# Nanobody replacements against a DUF4406 domain-containing protein

The binder covers a mostly helical surface of a DUF4406 domain-containing protein from Eubacteriales, where hydrophobic side chains lie among charged ones, with loops at the edge. All structures here are modelled, and every gain or loss in binding is a computational estimate rather than a measurement.

Target sequence: MTNTKNKLVYICHEFGGKQENADKVAELIKKLIKVYSNICFLSPHHATGFFYHDVKYDKGMEYCLTLLDMCDEMWVFGSKSMSKGCLIEKEYCRKYKIPIVEKG

Starting nanobody, 118 residues: EVQLVESGGGLVQPGGSLRLSCTASGMIGFIYYMGWYRQAPGNQRELAATIFVFDTTNYADSVKGRFTISRDKNTVYLQMNSLKPEDTAVYYCHLESFNGDDDTADYWGQGTQVTVSS

Predicted starting complex, target first:
Amino acid sequence: MTNTKNKLVYICHEFGGKQENADKVAELIKKLIKVYSNICFLSPHHATGFFYHDVKYDKGMEYCLTLLDMCDEMWVFGSKSMSKGCLIEKEYCRKYKIPIVEKG
Amino acid sequence: EVQLVESGGGLVQPGGSLRLSCTASGMIGFIYYMGWYRQAPGNQRELAATIFVFDTTNYADSVKGRFTISRDKNTVYLQMNSLKPEDTAVYYCHLESFNGDDDTADYWGQGTQVTVSS
Repeated sequence: MTNTKNKLVYICHEFGGKQENADKVAELIKKLIKVYSNICFLSPHHATGFFYHDVKYDKGMEYCLTLLDMCDEMWVFGSKSMSKGCLIEKEYCRKYKIPIVEKG
Repeated sequence: EVQLVESGGGLVQPGGSLRLSCTASGMIGFIYYMGWYRQAPGNQRELAATIFVFDTTNYADSVKGRFTISRDKNTVYLQMNSLKPEDTAVYYCHLESFNGDDDTADYWGQGTQVTVSS
């Protein structure tokens, strides 16, 4: 019996509560699923980001880290301008040994 | 208003120990790191130790193995063992917090004097 479970990958990308960043991640994931048939991509921007302005920043980050904790690894996009959320997520991954993959 | 209150400084003989503490109060935001800088007379302020949001630590080479930084919520501690005269300085608590992806703040304590002499 084989385990056919997809790898769950957290998308680390700048957000700042801006719809344009959520749209960029949506288009990114649409491209990624054409290449990686065995990966389920998790977008925090679309899971919890739509209420970014309805909660305090630390609570929003708590939700993101809860989602990240479930993932097999984190893929980082847009590394030129590292957001503070991505810095926190990277520190979390380092602490809990979640692989980080820099995709640029 | 955010305030950092340091304590635990003092006079100690070489080879002795001190434990510094710093408590942050007020509307702090998401704490990214807390740490200790020190400034000896005539010198620039330099990093001694930092502890990041998930307890990863970083130490200056000059204190590594002798100093231990730790954190309990909004309070950071610096355990200083095997103290040398070269450790004599004013020690400043430092905190960096985030209120948004592009919204950061730095806070500094008033400093606490550590003097290591015979």

Numbering runs sequentially along each chain, with no antibody scheme. In the nanobody's CDR1, Phe30 rests on target Tyr57, Asp58 and Ile88, and Tyr32 on target Leu87, Ile88 and Glu91. In CDR2, Phe52 meets target Glu91, while Phe54 lies against target Leu65, Ile88, Glu91, Tyr92 and Lys95. In CDR3, Phe98 covers target Tyr57, Lys84 and Ile88, and Asp101 hydrogen-bonds to target Tyr57 and the backbone of Gly16 and Gly85.

Each mutant is built from and compared with the current lead, initially the starting design. Replacements always refer to the binder.

## F30Y, V53H and G100F

With F30Y, V53H and G100F, predicted binding weakens. Phe30 gains a hydroxyl, while bulky rings replace Val53, which grazes target Glu91, and Gly100, near target Tyr52, Tyr57 and Lys84. Crowding is possible, but the mutant has no reliable pose and the effects cannot be separated.

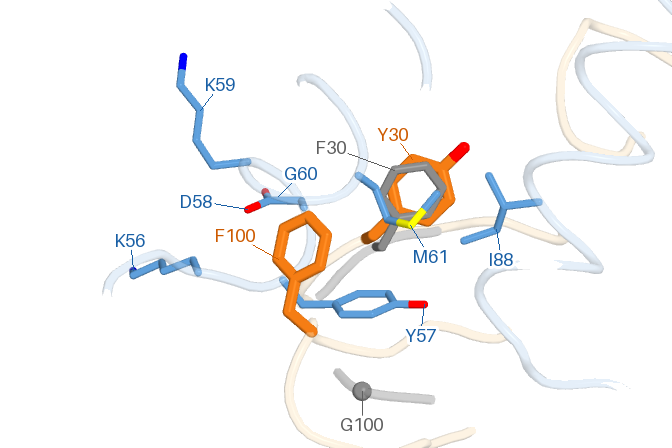
F30Y and G100F overlaid on the earlier pose near target Tyr57, Asp58 and Ile88, with old side chains gray, new ones orange and target residues blue. The close-ups each come from a single predicted structure, whose polar contacts are dashed; the description keeps to bonds found in a majority of the models.

## F54L

The computed verdict on F54L is reduced binding. The CDR2 ring lies among target Leu65, Ile88, Glu91, Tyr92 and Lys95, and the leucine mutant cannot be placed with confidence. Leucine is hydrophobic too, so the ring's size and flat shape probably matter.

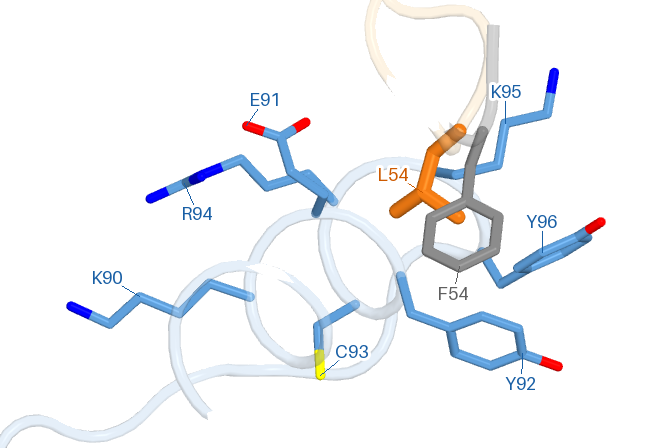
F54L overlaid on the earlier pose near target Glu91, Tyr92 and Lys95.

## F52L

For F52L in the binder, the predicted binding verdict is an improvement. Phe52 presses against target Glu91, whereas leucine only brushes it. A smaller side chain may fit more easily beside this acid, though reduced contact alone does not explain the gain. This mutant becomes the current lead.

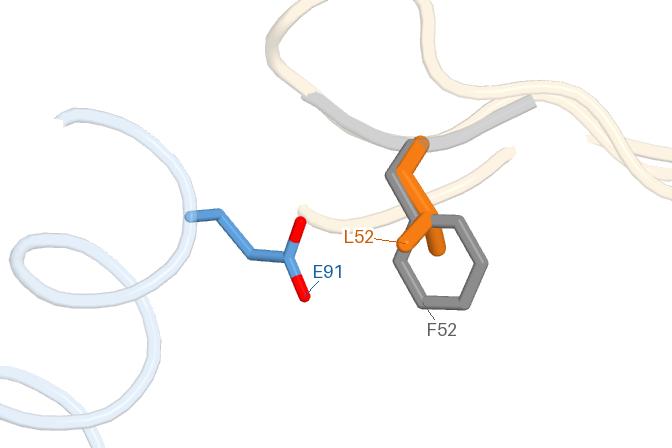
F52L beside target Glu91.

## F54R

The modelled grip of the F54R mutant on the target loosens sharply, and no dependable pose emerges. Arginine could in principle pair with target Glu91, but it probably suits Leu65, Ile88 and Tyr92 poorly and may repel Lys95.

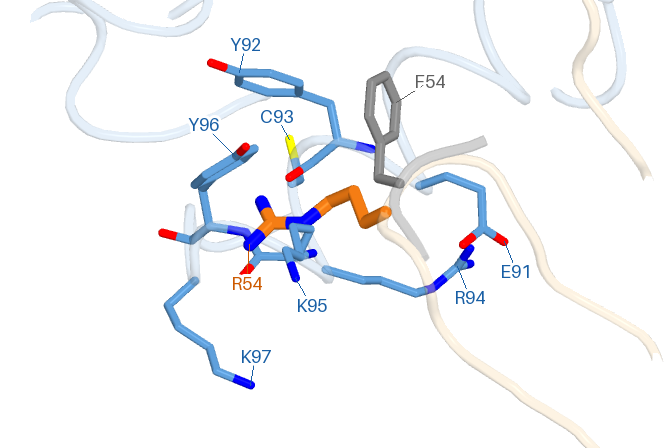
F54R overlaid on the earlier pose near target Glu91, Tyr92, Arg94 and Lys95.

## L52M, F54S and D101N

With L52M, F54S and D101N, predicted binding falls steeply, leaving the pose uncertain. Methionine lengthens a side chain that scarcely meets target Glu91, serine removes the CDR2 ring, and asparagine neutralizes the acid bonded to target Gly16, Gly85 and Tyr57. Either of the last two could plausibly be costly.

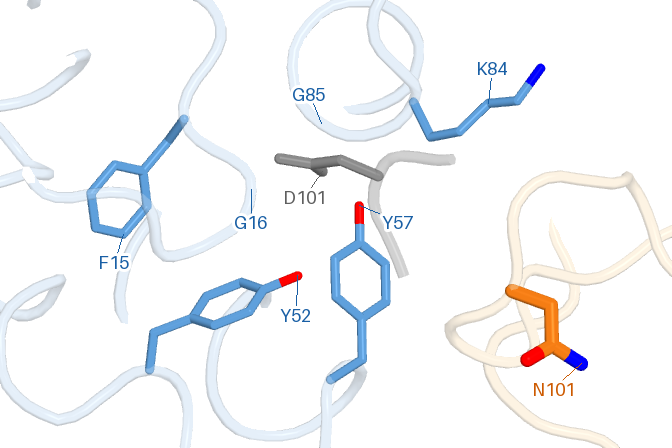
D101N overlaid on the earlier pose near target Gly16, Tyr57 and Gly85.

## T56S, S97D, N99V and G100S

The computed verdict on T56S, S97D, N99V and G100S is improved binding. Position 56 loses its faint touch on target Glu91, and position 97 stays off the target. Val99 and Ser100 keep their predecessors' light contacts around target Tyr57, while binder Phe98 trades that tyrosine for target Leu87. CDR3 may be settling differently, but no single replacement can be credited. All four enter the current lead.

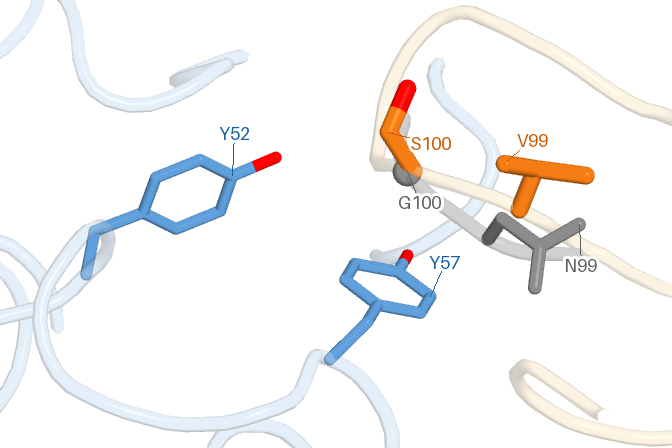
G100S and N99V beside target Tyr52 and Tyr57.

## D101P

For D101P, the predicted binding verdict is much worse, with no trustworthy pose. In the current lead, Asp101 hydrogen-bonds to target Tyr57 and the backbone of Phe15, Gly16 and Gly85, while its own backbone bonds to target Tyr52 and Lys84. Proline lacks both the carboxylate and the backbone NH, and constrains the loop, so it probably dismantles this network.

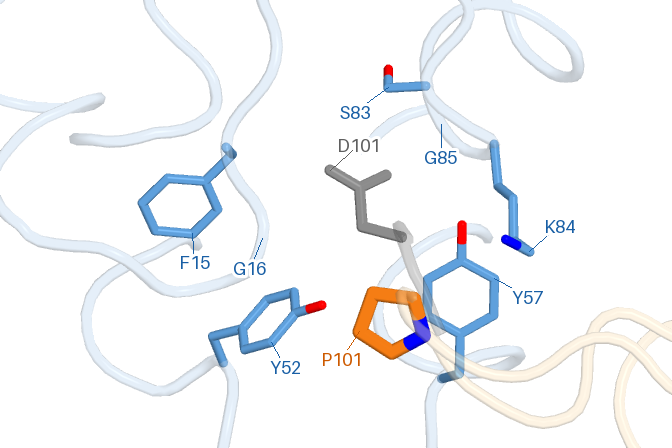
D101P among target Phe15, Gly16, Tyr52, Tyr57, Lys84 and Gly85.

## F54M, V99S, S100K and D101I

The modelled grip of the mutant carrying F54M, V99S, S100K and D101I loosens greatly, and its placement is unresolved. Flexible methionine replaces the CDR2 ring, and isoleucine cannot make the aspartate's side-chain hydrogen bonds. Positions 99 and 100 previously touch the target only lightly, though lysine could bring a like charge near target Lys84.

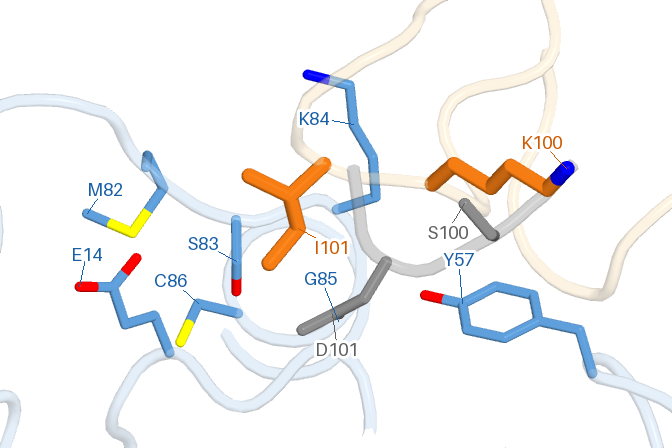
D101I and S100K overlaid on the earlier pose near target Tyr57, Lys84 and Gly85.

## Y32H, F54R, S100N and D103N

With Y32H, F54R, S100N and D103N, predicted binding weakens markedly, and no firm pose is found. Histidine offers less hydrophobic surface to target Leu87 and Ile88, and both asparagines replace residues that skim target Lys84. F54R, already damaging alone, may be enough to account for the loss.

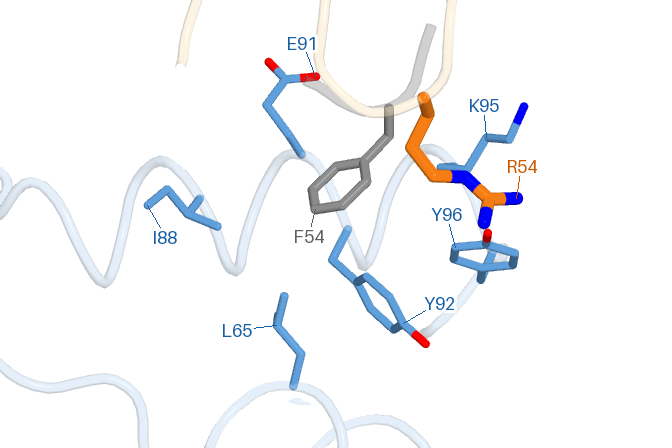
F54R overlaid on the earlier pose near target Leu65, Ile88, Tyr92 and Lys95.

## T104S and A105I

The computed verdict on T104S and A105I is stronger binding. In CDR3, Thr104 leans on target Lys84, which serine merely grazes, and neither residue at 105 makes lasting target contact. These contacts do not explain the gain. The pair joins the current lead.

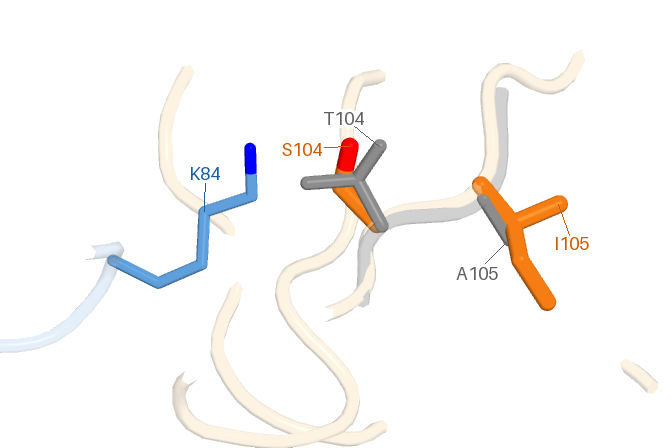
T104S and A105I with target Lys84.

## F98N, V99A, D102E and D103I

For F98N, V99A, D102E and D103I, the predicted binding verdict is far worse. Asn98 keeps the contact with target Lys84 but loses Leu87 and Ile88. Ala99 still skims target Tyr57, and Ile103 loses a faint touch on Lys84. Glu102 gains a salt bridge to target Lys18, which apparently cannot offset the other changes, most plausibly the lost hydrophobic cover.

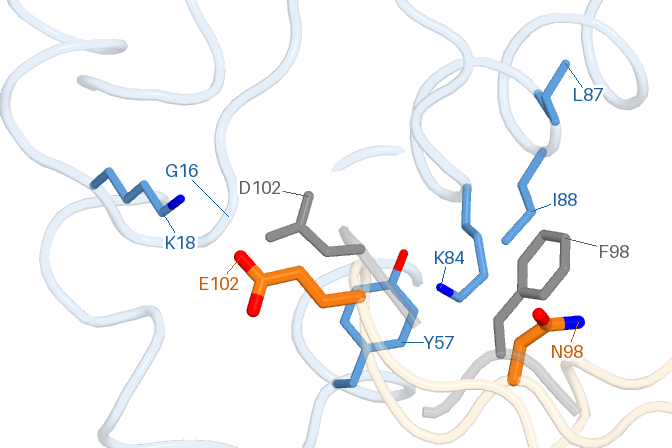
F98N and D102E near target Lys18, Lys84, Leu87 and Ile88.

## I28L, Y32S, F54W and S104R

The modelled grip of the mutant with I28L, Y32S, F54W and S104R slackens severely, leaving no credible pose. Ile28 has no stable target contact to lose, but serine removes the ring covering target Leu87, Ile88 and Glu91. Tryptophan may be too large for its site, and arginine may repel target Lys84.

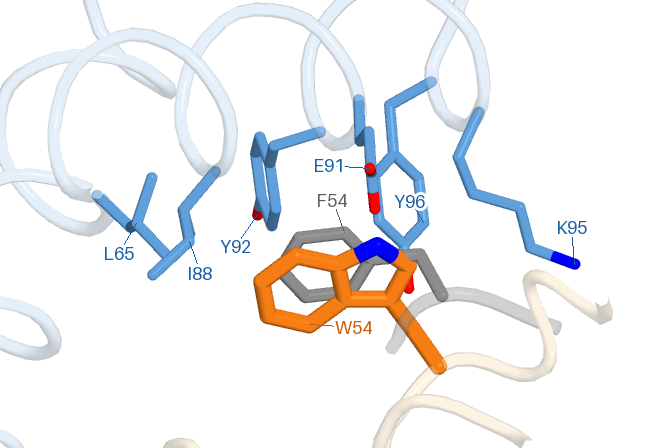
F54W near target Leu65, Ile88, Tyr92 and Lys95.

## F30M, F54G and S56N

With F30M, F54G and S56N, predicted binding drops heavily, and the pose is in doubt. Methionine replaces the ring on target Tyr57, Asp58, Met61 and Ile88, while Asn56 alters a marginal contact with target Glu91. Glycine removes the side chain at 54 altogether, a likely contributor given that even leucine falls short there.

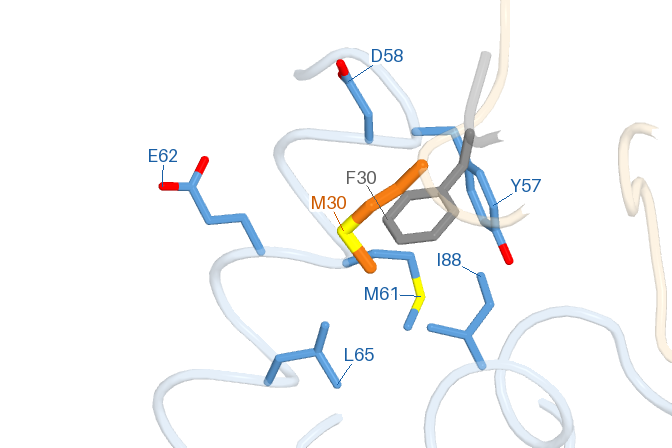
F30M overlaid on the earlier pose near target Tyr57, Asp58, Met61 and Ile88.

## G29L, F54T and D102E

The computed verdict on G29L, F54T and D102E is greatly reduced binding, without a reliable pose. Leucine adds bulk beside target Asp58, and glutamate lengthens an acid near target Gly16 and Lys84. Small, polar threonine is probably unable to span the ring's site from target Leu65 to Lys95.

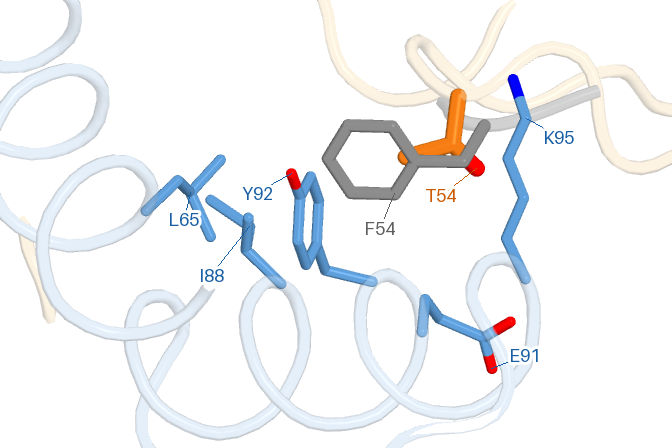
F54T near target Leu65, Glu91, Tyr92 and Lys95.

## V53S

For V53S, the predicted binding verdict is substantially worse. In the current lead, Val53 sits against target Glu91. Serine loses that contact, although binder Phe98 regains target Tyr57. Valine's branched, nonpolar side chain may both cover the glutamate's carbon chain and brace CDR2 next to Phe54.

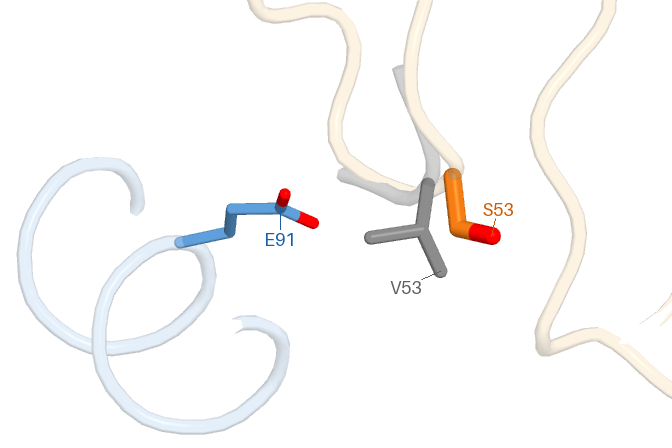
V53S beside target Glu91.

## S56H, D102G and S104W

The modelled grip of the mutant bearing S56H, D102G and S104W loosens considerably, with no convincing pose. The original residues only skim the target, Ser56 at Glu91, Asp102 at Gly16 and Lys84, and Ser104 at Lys84. Added bulk or a floppier CDR3 could be responsible, but the contacts do not settle it.

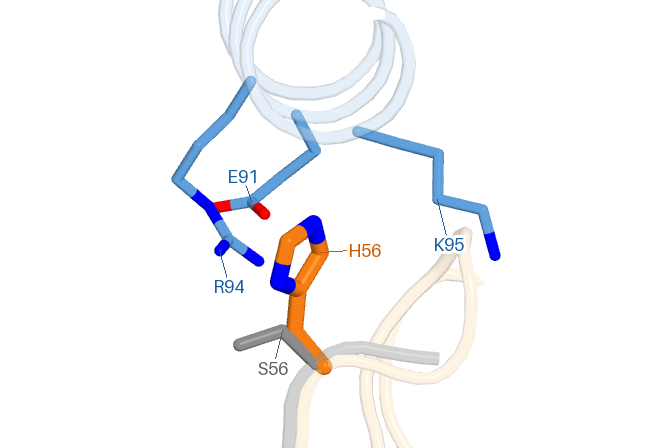
S56H overlaid on the earlier pose near target Glu91, Arg94 and Lys95.

## G29S, F30Y and Y33A

With G29S, F30Y and Y33A, predicted binding improves. In CDR1, Ser29 brushes target Tyr57 as well as Asp58, Tyr30 preserves the phenylalanine's contacts, and position 33 stays clear of the target. Binder Phe54 leaves target Ile88 but gains a backbone hydrogen bond to Arg94, and binder Asp101 loses its bond to Tyr57.

The cause is not isolated, though tyrosine at 30, also present in the weaker mutant with V53H and G100F, is evidently tolerated here. All three replacements pass into the current lead.

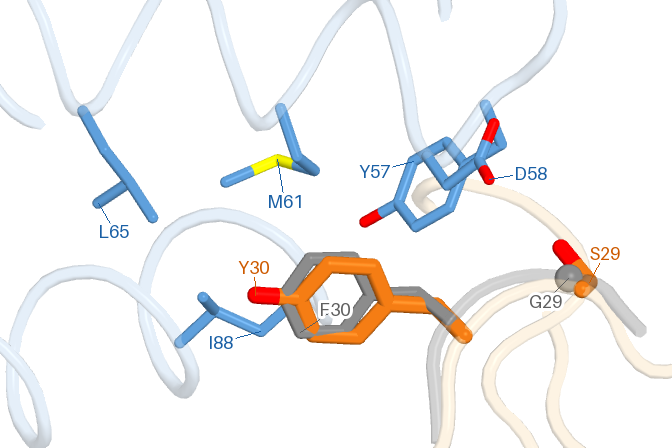
F30Y and G29S near target Tyr57, Asp58, Met61 and Ile88.

## Y32F, F54L and S100T

The computed verdict on Y32F, F54L and S100T is much weaker binding. Phe32 and Thr100 keep their predecessors' contacts. Leu54 retains target Glu91, Tyr92 and Lys95 but loses Leu65 and the bond to Arg94, and binder Val53 slips off Glu91. Together with F54L alone, this suggests that leucine fills the site incompletely.

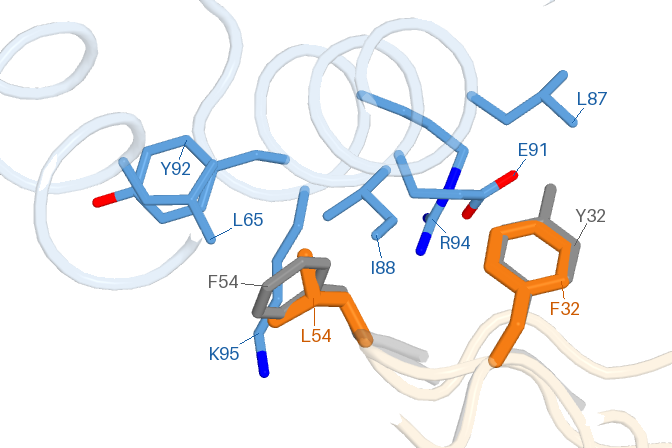
F54L and Y32F near target Leu65, Leu87, Ile88, Glu91 and Tyr92.

## Y30H, F54Y, S100R and D102Y

For Y30H, F54Y, S100R and D102Y, the predicted binding verdict is markedly worse. His30 gains a hydrogen bond to target Asp58 but loses Met61. Tyr54 keeps the phenylalanine's contacts, and Arg100 remains peripheral. Tyr102 lies against target Glu14 and Gly16, hydrogen-bonding to Glu14, while binder Asp101 regains its bond to target Tyr57 but loses those to Phe15 and Tyr52. Disturbance of that network is one possible cause.

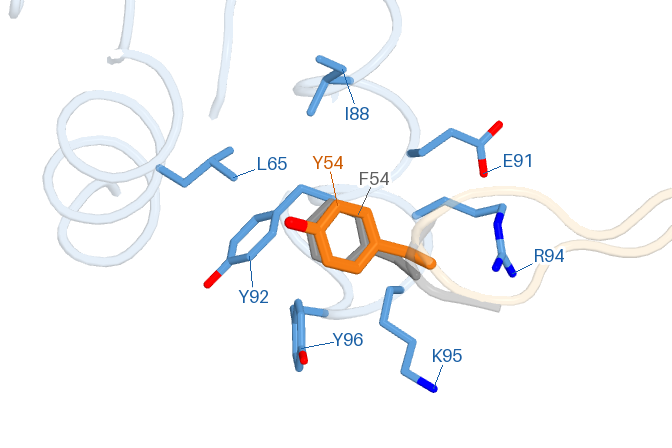
F54Y near target Leu65, Glu91, Tyr92, Arg94 and Lys95.

## The final design

The best design overall carries G29S, F30Y, Y33A, F52L, T56S, S97D, N99V, G100S, T104S and A105I. It is predicted to bind far better than the starting nanobody, with a confidently modelled interface.

Final sequence: EVQLVESGGGLVQPGGSLRLSCTASGMISYIYAMGWYRQAPGNQRELAATILVFDSTNYADSVKGRFTISRDKNTVYLQMNSLKPEDTAVYYCHLEDFVSDDDSIDYWGQGTQVTVSS

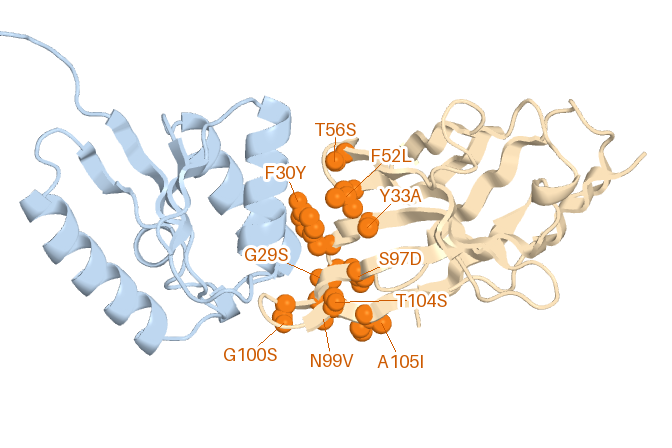
The whole final complex, with the target pale blue, the binder pale orange and side chains that differ from the start as orange spheres.

## What this target wants from a binder

The predictions favor aromatic cover for the target's helices. Binder Tyr30 covers Tyr57, Asp58, Met61 and Ile88, while binder Tyr32 and Phe98 share Leu87 and Ile88. Binder position 54 favors phenylalanine against target Leu65, Glu91, Tyr92 and Lys95. Every mutant replacing it fares worse, although only leucine and arginine are tested alone. Beside it, the models favor aliphatic Leu52 and Val53 on target Glu91, and binder Asp55 forms a salt bridge with target Lys95.

At the target's loops, the predictions favor binder Asp101, which in the final design hydrogen-bonds to Ser83 and the backbone of Phe15, Gly16 and Gly85, with its own backbone bonding to Tyr52 and Lys84.

The computed results argue against proline at binder position 101, serine at 53 and giving up the ring at 54. More tentatively, they favor keeping the ring at 98 and small side chains at 56, 100 and 104. Mutants that gain an outlying salt bridge or hydrogen bond while losing central contacts are still predicted to bind less well.